# Side-chain substitutions in a minibinder against a sigma24-family subunit

An isoleucine near the target's C terminus lies beneath the second helix of a 65-residue minibinder, amid a largely hydrophobic patch. The target is a sigma24-family specialized sigma subunit of DNA-directed RNA polymerase from Mucilaginibacter, possibly just one domain of it.

Target sequence: MLADTDDGALLGLLHNKNTRREAFEQVLKKYQQKIYFFLRRTGLEHEVTDELVQDVFLKFWKLPNAEQESNSLIITLYRLSVARLKNSHPAGLQGLTQQEQIIVVLKTQEDFDFQEIAQIVAIPVNEVRSLFKTGIIKINDQL

Starting binder: MSAAEEAKELAEEFKEILKEAREILDGSEEGQKILQSLWDQYIRIHFIVLVLEEEEEEEEEEEEQ

Co-folded model of the target and the binder:
């Protein structure tokens, strides 16, 4: 059963046409809810979130094998999610930029370290740290 | 260990508590309110870390004169 298969094995199975569909179903089972709640936590309503989740996994399915393997499975899915967010207009927290909000959610709710977050948002780690500090200050002022 | 480092350790311990609470409480409206309150406290801990780091930087600058 593929439900307990580690991510490296899932990536290998995705590259075999005989196992690709079943491997993708396991990727969905493992990560669909995580991506959904990540997107909700950035301020999106549930209907927009449903659409973006579908887009993220469809884009992942269509990625060339080399791009699927360029990062870990979880990092790749979160990179695709962040890329989709830049084309949306979420009702985020007042005073935070979209980028600040994404970084705070990734750090505080999704359990990524700053170097992983830098990979996900595609900016240098020192800038990630600066945006995180600014976001924390803004949220704390509203509590 | 400095006060800032102690606060960072508290933040990491609280993160683990929040993860466990989410597994138990996710799925009900009442559970979501509790999780929001815990997340607010987690944010306050991060703010404390920032304040303590700035105080250590100011103390180091004063000692360098």
């Amino acid at each position: 059963m593929l439900a307990d298969t580690d991510d490296g094995a899932l990536l290998g199975l995705l590259h075999n046409k005989n196992t690709r569909r079943e491997a993708f179903e396991q990727v969905l089972k493992k990560y669909q809810q995580k991506i959904y709640f990540f997107l909700r936590r950035t301020g999106l309503e549930h209907e927009v979130t449903d659409e973006l989740v579908q887009d993220v996994f469809l884009k992942f399915w269509k990625l060339p094998n080399a791009e699927q393997e360029s990062n870990s499975l979880i990092i790749t899915l979160y990179r695709l999610s962040v890329a989709r967010l830049k084309n949306s207009h979420p009702a985020g927290l007042q005073g935070l930029t979209q980028q600040e909000q994404i970084i705070v959610v990734l750090k505080t709710q999704e359990d990524f370290d700053f170097q992983e977050i830098a990979q996900i948002v595609a900016i240098p780690v020192n800038e990630v740290r600066s945006l995180f500090k600014t976001g924390i200050i803004k949220i704390n002022d509203q509590l | 260990m400095s006060a800032a480092e102690e606060a960072k350790e508290l933040a990491e311990e609280f993160k683990e508590i929040l993860k466990e609470a989410r597994e138990i409480l996710d799925g009900s409206e009442e559970g979501q309110k509790i999780l929001q309150s815990l997340w607010d406290q987690y944010i306050r801990i991060h703010f404390i870390v920032l304040v303590l780091e700035e105080e250590e930087e100011e103390e180091e600058e004063e000692e360098e004169q």

All structures here are computed, and the effect of each substitution is inferred from them rather than measured.

That isoleucine is target I136. The binder's helix 2 runs across it, spanning target T108, F132 and L143, while helix 1 faces target Q109 and D111. Residues belong to the binder unless labelled as the target's. Each mutant is built from and compared with the current lead, initially the starting binder.

## H46Y and L50F

Under H46Y and L50F, the interface is predicted to weaken. In helix 2, H46 rests on target F132 and I136, and L50 on target K133 and I136. Enlarging both might crowd this patch, but the mutant's placement is too uncertain to tell.

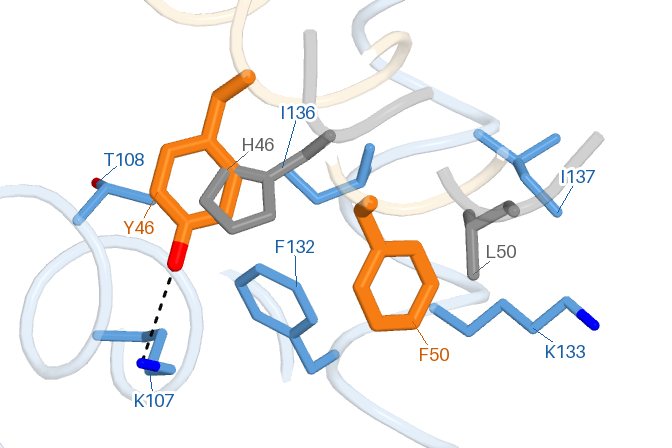
H46Y and L50F near target F132, K133 and I136, with old side chains gray, new ones orange and target residues blue. Only one of the repeated predictions is pictured each time, with dashes for its possible hydrogen bonds; the text follows the consensus of the predictions, so the two can differ.

## D40E, F47V, L50F and V51K

Together, these helix 2 substitutions are computed to be roughly neutral for binding. F50 adds target F132 to leucine's contacts, whereas the smaller V47 keeps target N140 but loses target I137. E40 still meets target L143, position 51 makes no steady contact, and I43 leaves target T108 and L143. Gains and losses may cancel, and the lead stands.

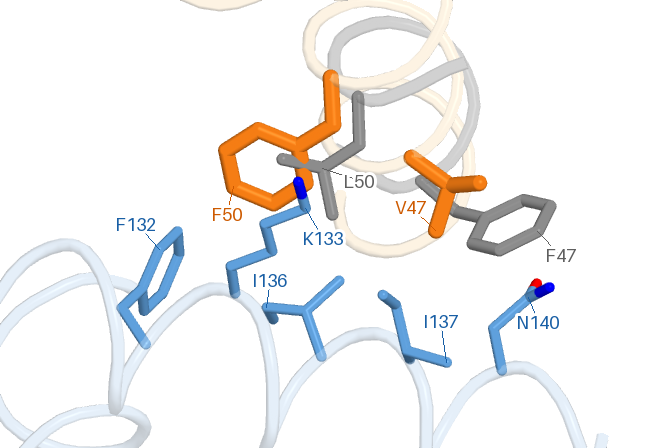
L50F and F47V beside target F132, I136, I137 and N140.

## F47V and E54D

Next to the current lead, the F47V/E54D mutant is predicted to bind worse. No reliable pose emerges. Since E54 has no steady partner here, losing the ring that covers target I137 and N140 is the likelier cause.

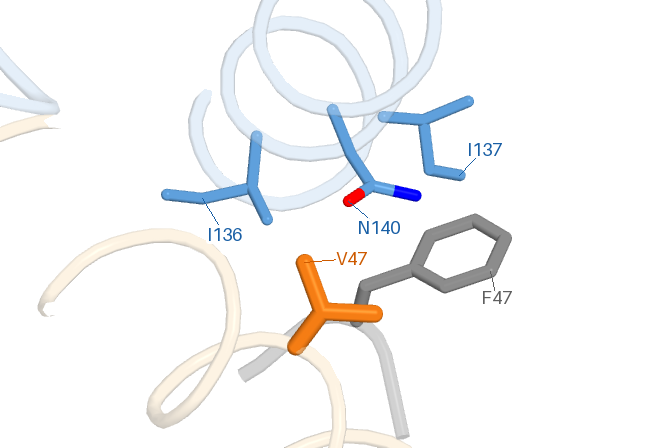
F47V beside target I136, I137 and N140.

## D26Y and W39Y

D26Y with W39Y yields a binder expected to grip more firmly, and it becomes the current lead. In the loop, aspartate only grazes target F37, whereas Y26 packs against it, plausibly a better match for an aromatic surface. Y39 keeps tryptophan's hydrogen bond to target T108 and its contact with target Q109, trading packing on target I139 for target T108, which I43 leaves. Either substitution could be responsible.

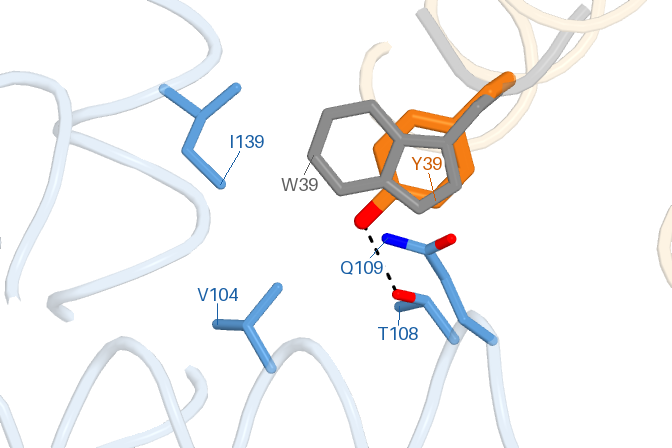
W39Y among target T108, Q109 and I139.

## R22E and E54D

With R22E and E54D, the modelled complex is far less stable. R22, in helix 1, lies near target R41, so reversing its charge looks attractive, yet no dependable pose results. The shorter D54 could also disturb the salt bridge that E54 now makes with target K133.

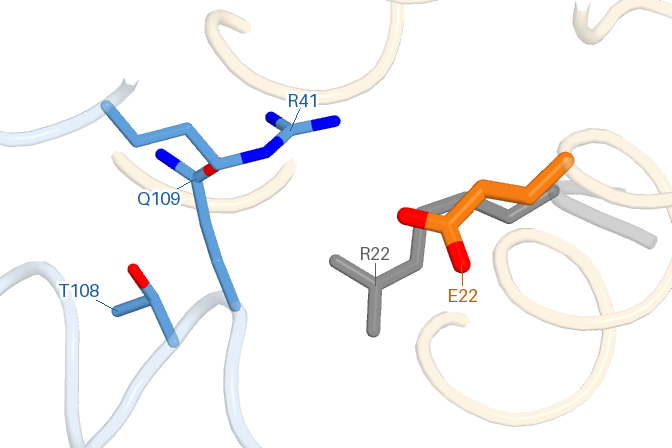
R22E near target R41, T108 and Q109.

## R44K and L50P

Under R44K and L50P, the predicted interface becomes much weaker, and its geometry is unresolved. R44 merely brushes target N140 and L143. Proline is the stronger suspect: lacking a backbone NH, it would disrupt helix 2 where L50 meets target K133 and I136.

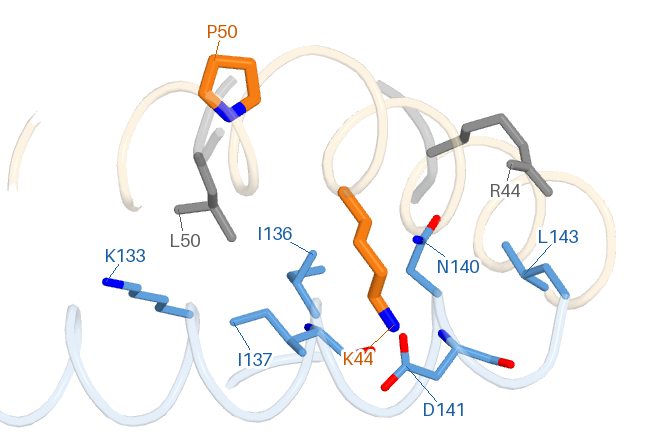
L50P and R44K, laid onto the earlier design's pose, near target K133, I136, N140 and L143.

## Y39R and F47H

Y39R with F47H is computed to be strongly destabilizing for binding, leaving no trustworthy pose. Y39 lies against target T108 and Q109, and F47 against target I136, I137 and N140. Charged or polar replacements probably suit these packed positions poorly.

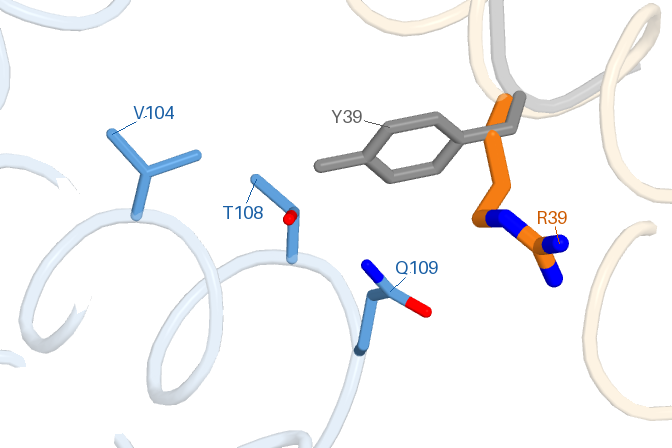
Y39R, laid onto the earlier design's pose, beside target T108 and Q109.

## L18Y and I43V

The L18Y/I43V mutant is predicted to bind better than the current lead and replaces it. L18, in helix 1, has no steady partner, but tyrosine hydrogen-bonds to target Q109. V43 retains target I136, I139 and L143 and adds target N140, perhaps because the smaller side chain seats more closely. Meanwhile, K15 exchanges its salt bridge with target D111 for hydrogen bonds to the backbone of target K107 and E110.

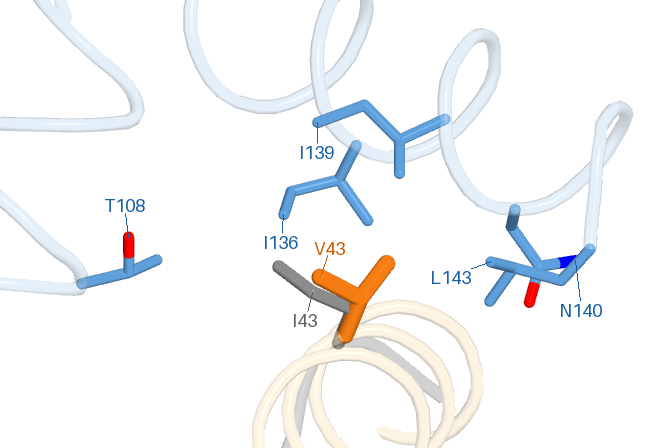
I43V among target I136, I139, N140 and L143.

## F47V and L50F

F47V with L50F yields a much looser predicted grip, with no convincing placement. Removing the ring from target I137 may contribute. However, the same pair was tolerated alongside D40E and V51K in the starting binder, a difference the contacts do not explain.

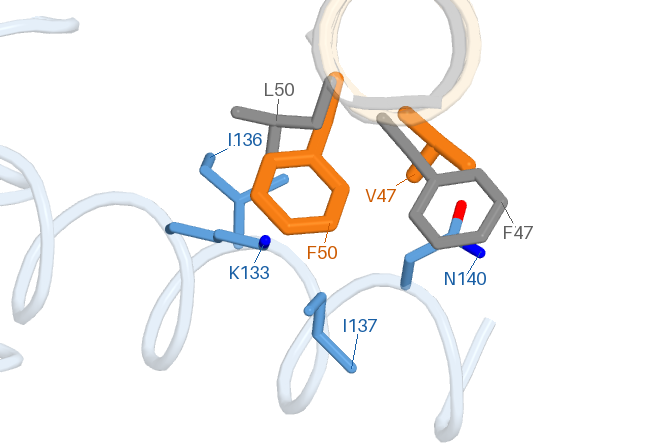
F47V and L50F, laid onto the earlier design's pose, near target K133, I136, I137 and N140.

## R22E and F47L

Once the binder acquires R22E and F47L, the complex is expected to be far less stable. The pose is uncertain, but glutamate cannot donate arginine's hydrogen bond to the backbone of target Q109, and leucine offers target I137 and N140 less surface.

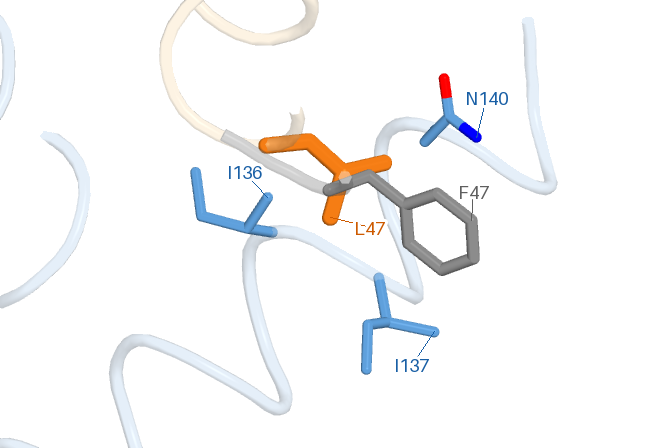
F47L beside target I136, I137 and N140.

## F47H and L50R

Under F47H and L50R, the modelled interface weakens sharply and loses a well-defined pose. Both put polar groups against target I136 or I137, and R50 would also bring positive charge toward target K133.

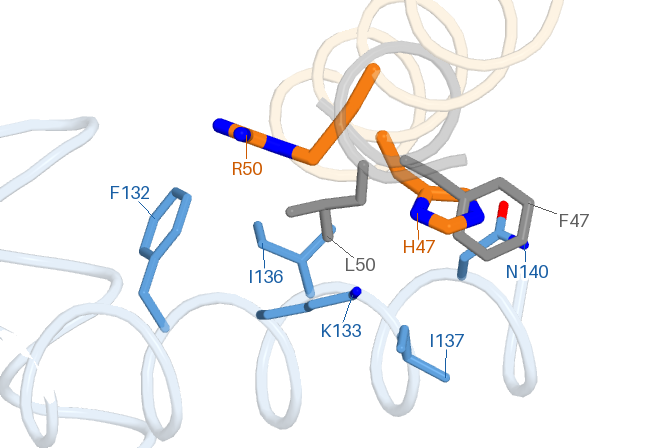
F47H and L50R near target K133, I136 and I137.

## Q36K, I45L, H46Y and E54D

This set of helix 2 substitutions is computed to stabilize binding and is carried forward. Positions 36 and 45 have no steady contacts before or after. Y46 keeps target F132 but loses target I136, D54 preserves the salt bridge to target K133, and K15 gains packing on target T108. These small shifts do not clearly explain the gain.

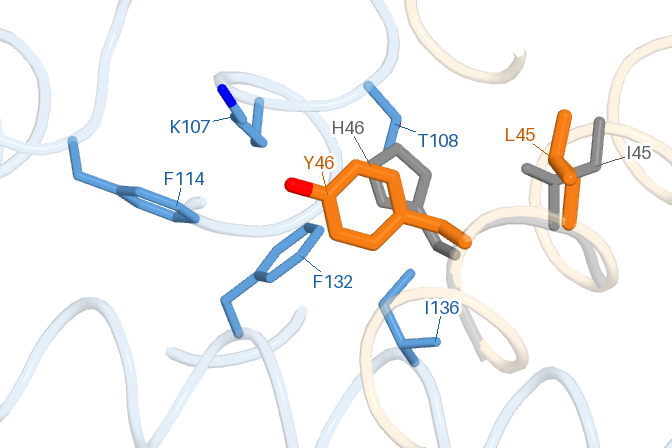
H46Y and I45L near target T108, F132 and I136.

## E12D and K15E

Next to the current lead, the E12D/K15E mutant is predicted to bind far worse. In helix 1, D12 loses glutamate's faint contact with target K107. E15 gives up lysine's backbone hydrogen bonds and packing on target T108, and sits near the like-charged target D111. Y18 also loses its hydrogen bond to target Q109. Repulsion may contribute in this arrangement.

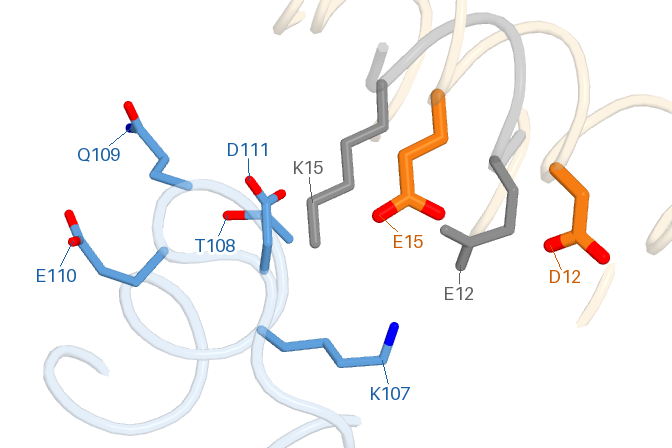
K15E and E12D near target K107, E110 and D111.

## A11L and L50F

A11L with L50F yields a firmer predicted grip and becomes the current lead. Position 11 makes no steady contact either way. F50 keeps target K133 and I136 and reaches target F132, an aromatic pairing that plausibly helps when F47 and Y46 accompany it in this background. Y46 gains target T108, while K15 leaves that residue and the target backbone to salt-bridge target D111 again. The lead now contains both H46Y and L50F, so their earlier setback evidently depended on context.

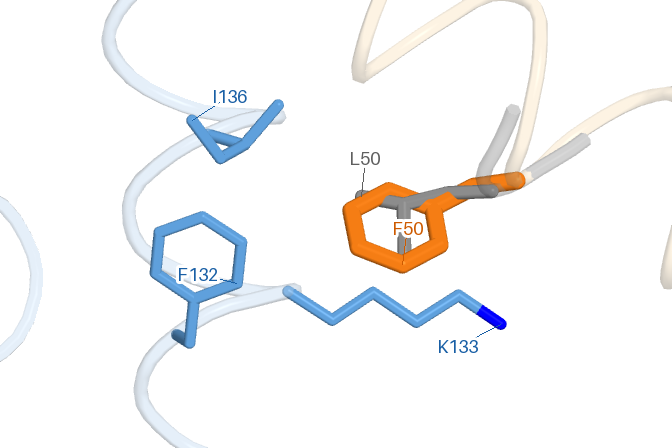
L50F beside target F132, K133 and I136.

## Y18W and R22Y

With Y18W and R22Y, the modelled complex is much less stable and cannot be placed reliably. Y18 and R22 both hydrogen-bond to target Q109, and the bulky replacement rings probably cannot reproduce that geometry.

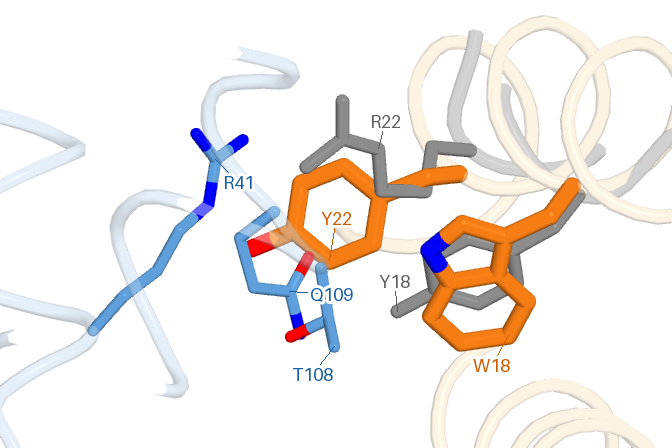
R22Y and Y18W, laid onto the earlier design's pose, near target R41, T108 and Q109.

## K15E and Y39F

Under K15E and Y39F, the interface is predicted to strengthen, and both enter the current lead. E15 now salt-bridges target K107, replacing lysine's pairing with target D111. R22 takes up a salt bridge with target D111, leaving target R41 and dropping its hydrogen bond to the side chain of target Q109, while K19 shifts from salt bridge to packing on target D111. F39 loses the hydrogen bond to target T108 but still packs there, exchanging target Q109 for the hydrophobic target I139. The contrast with E12D/K15E suggests that E15 is accommodated when it finds a positive partner.

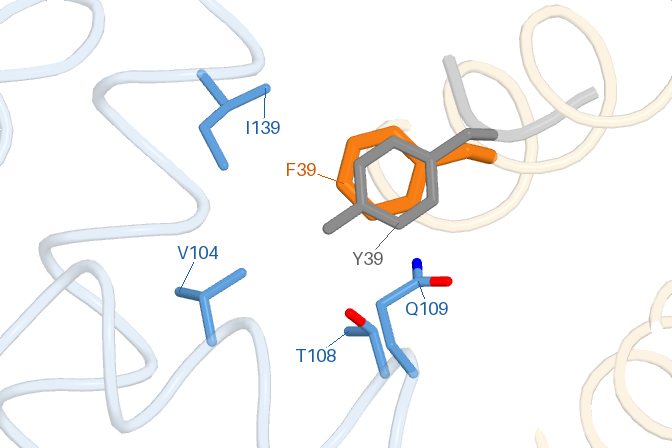
Y39F among target T108, Q109 and I139.

## Y18H and F47V

Y18H with F47V is computed to destabilize binding. The shorter H18 only skims target T108 and Q109, without tyrosine's hydrogen bond. V47 again loses target I137, and Y46 slips off target I136. Both substitutions appear to sacrifice reach.

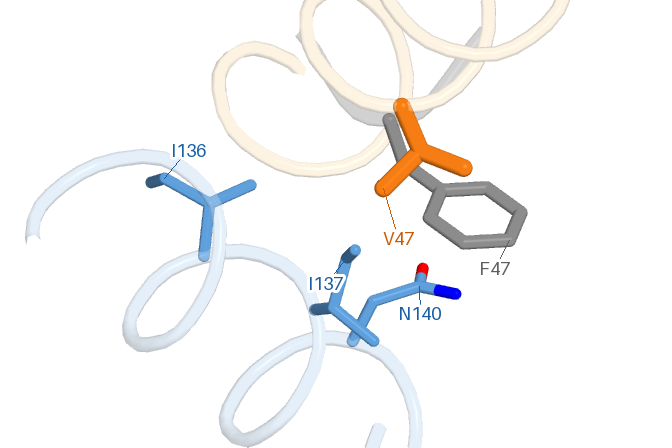
F47V beside target I136, I137 and N140.

## Y18E and R22Y

The Y18E/R22Y mutant is predicted to bind far worse than the current lead, with no credible pose. It removes the ring packed against target Q109, along with the arginine that links that residue's backbone to target D111.

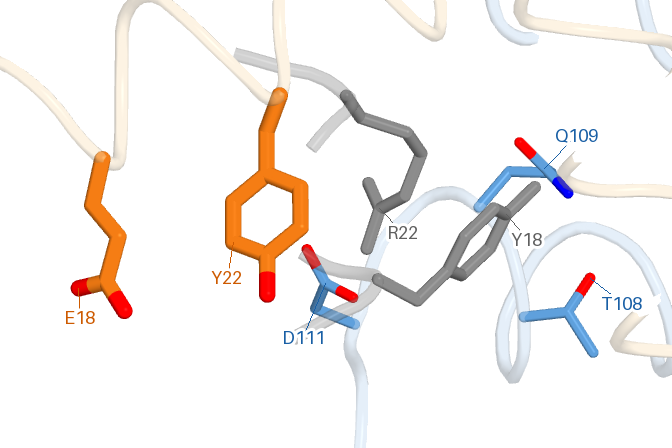
R22Y and Y18E, laid onto the earlier design's pose, near target T108, Q109 and D111.

## What this target wants from a binder

The K15E/Y39F mutant is the best design overall, with a confidently modelled interface and far better predicted binding than the start.

Final binder: MSAAEEAKELLEEFEEIYKEAREILYGSEEGQKILKSLFDQYVRLYFIVFVLEDEEEEEEEEEEQ

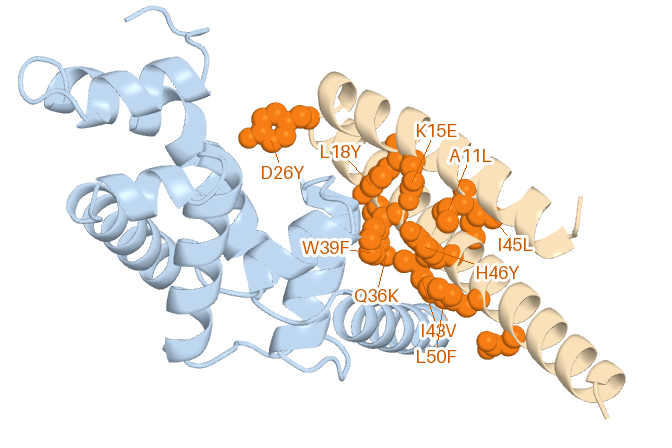
The final complex, with the target pale blue, the binder pale orange and side chains that differ from the start as orange spheres.

The predictions favor a hydrophobic, aromatic-rich face on helix 2: F39 on target T108 and I139, Y42 on target T108, a compact V43 between target I136 and L143, Y46 and F50 over target F132 and I136, and F47 on target I137 and N140.

Around that face, they favor matched polar partners: Y18 hydrogen-bonding to target Q109, R22 engaging that residue's backbone and target D111, E15 pairing with target K107, and an acid at 54 pairing with target K133.

They disfavor replacing Y18 or R22, shrinking F47 or making it polar, arginine at 39 or 50, proline within helix 2, and an unpaired acid near target D111. Because every mutant combines substitutions, these preferences are inferences, and L50F and K15E show how much they can depend on the rest of the binder.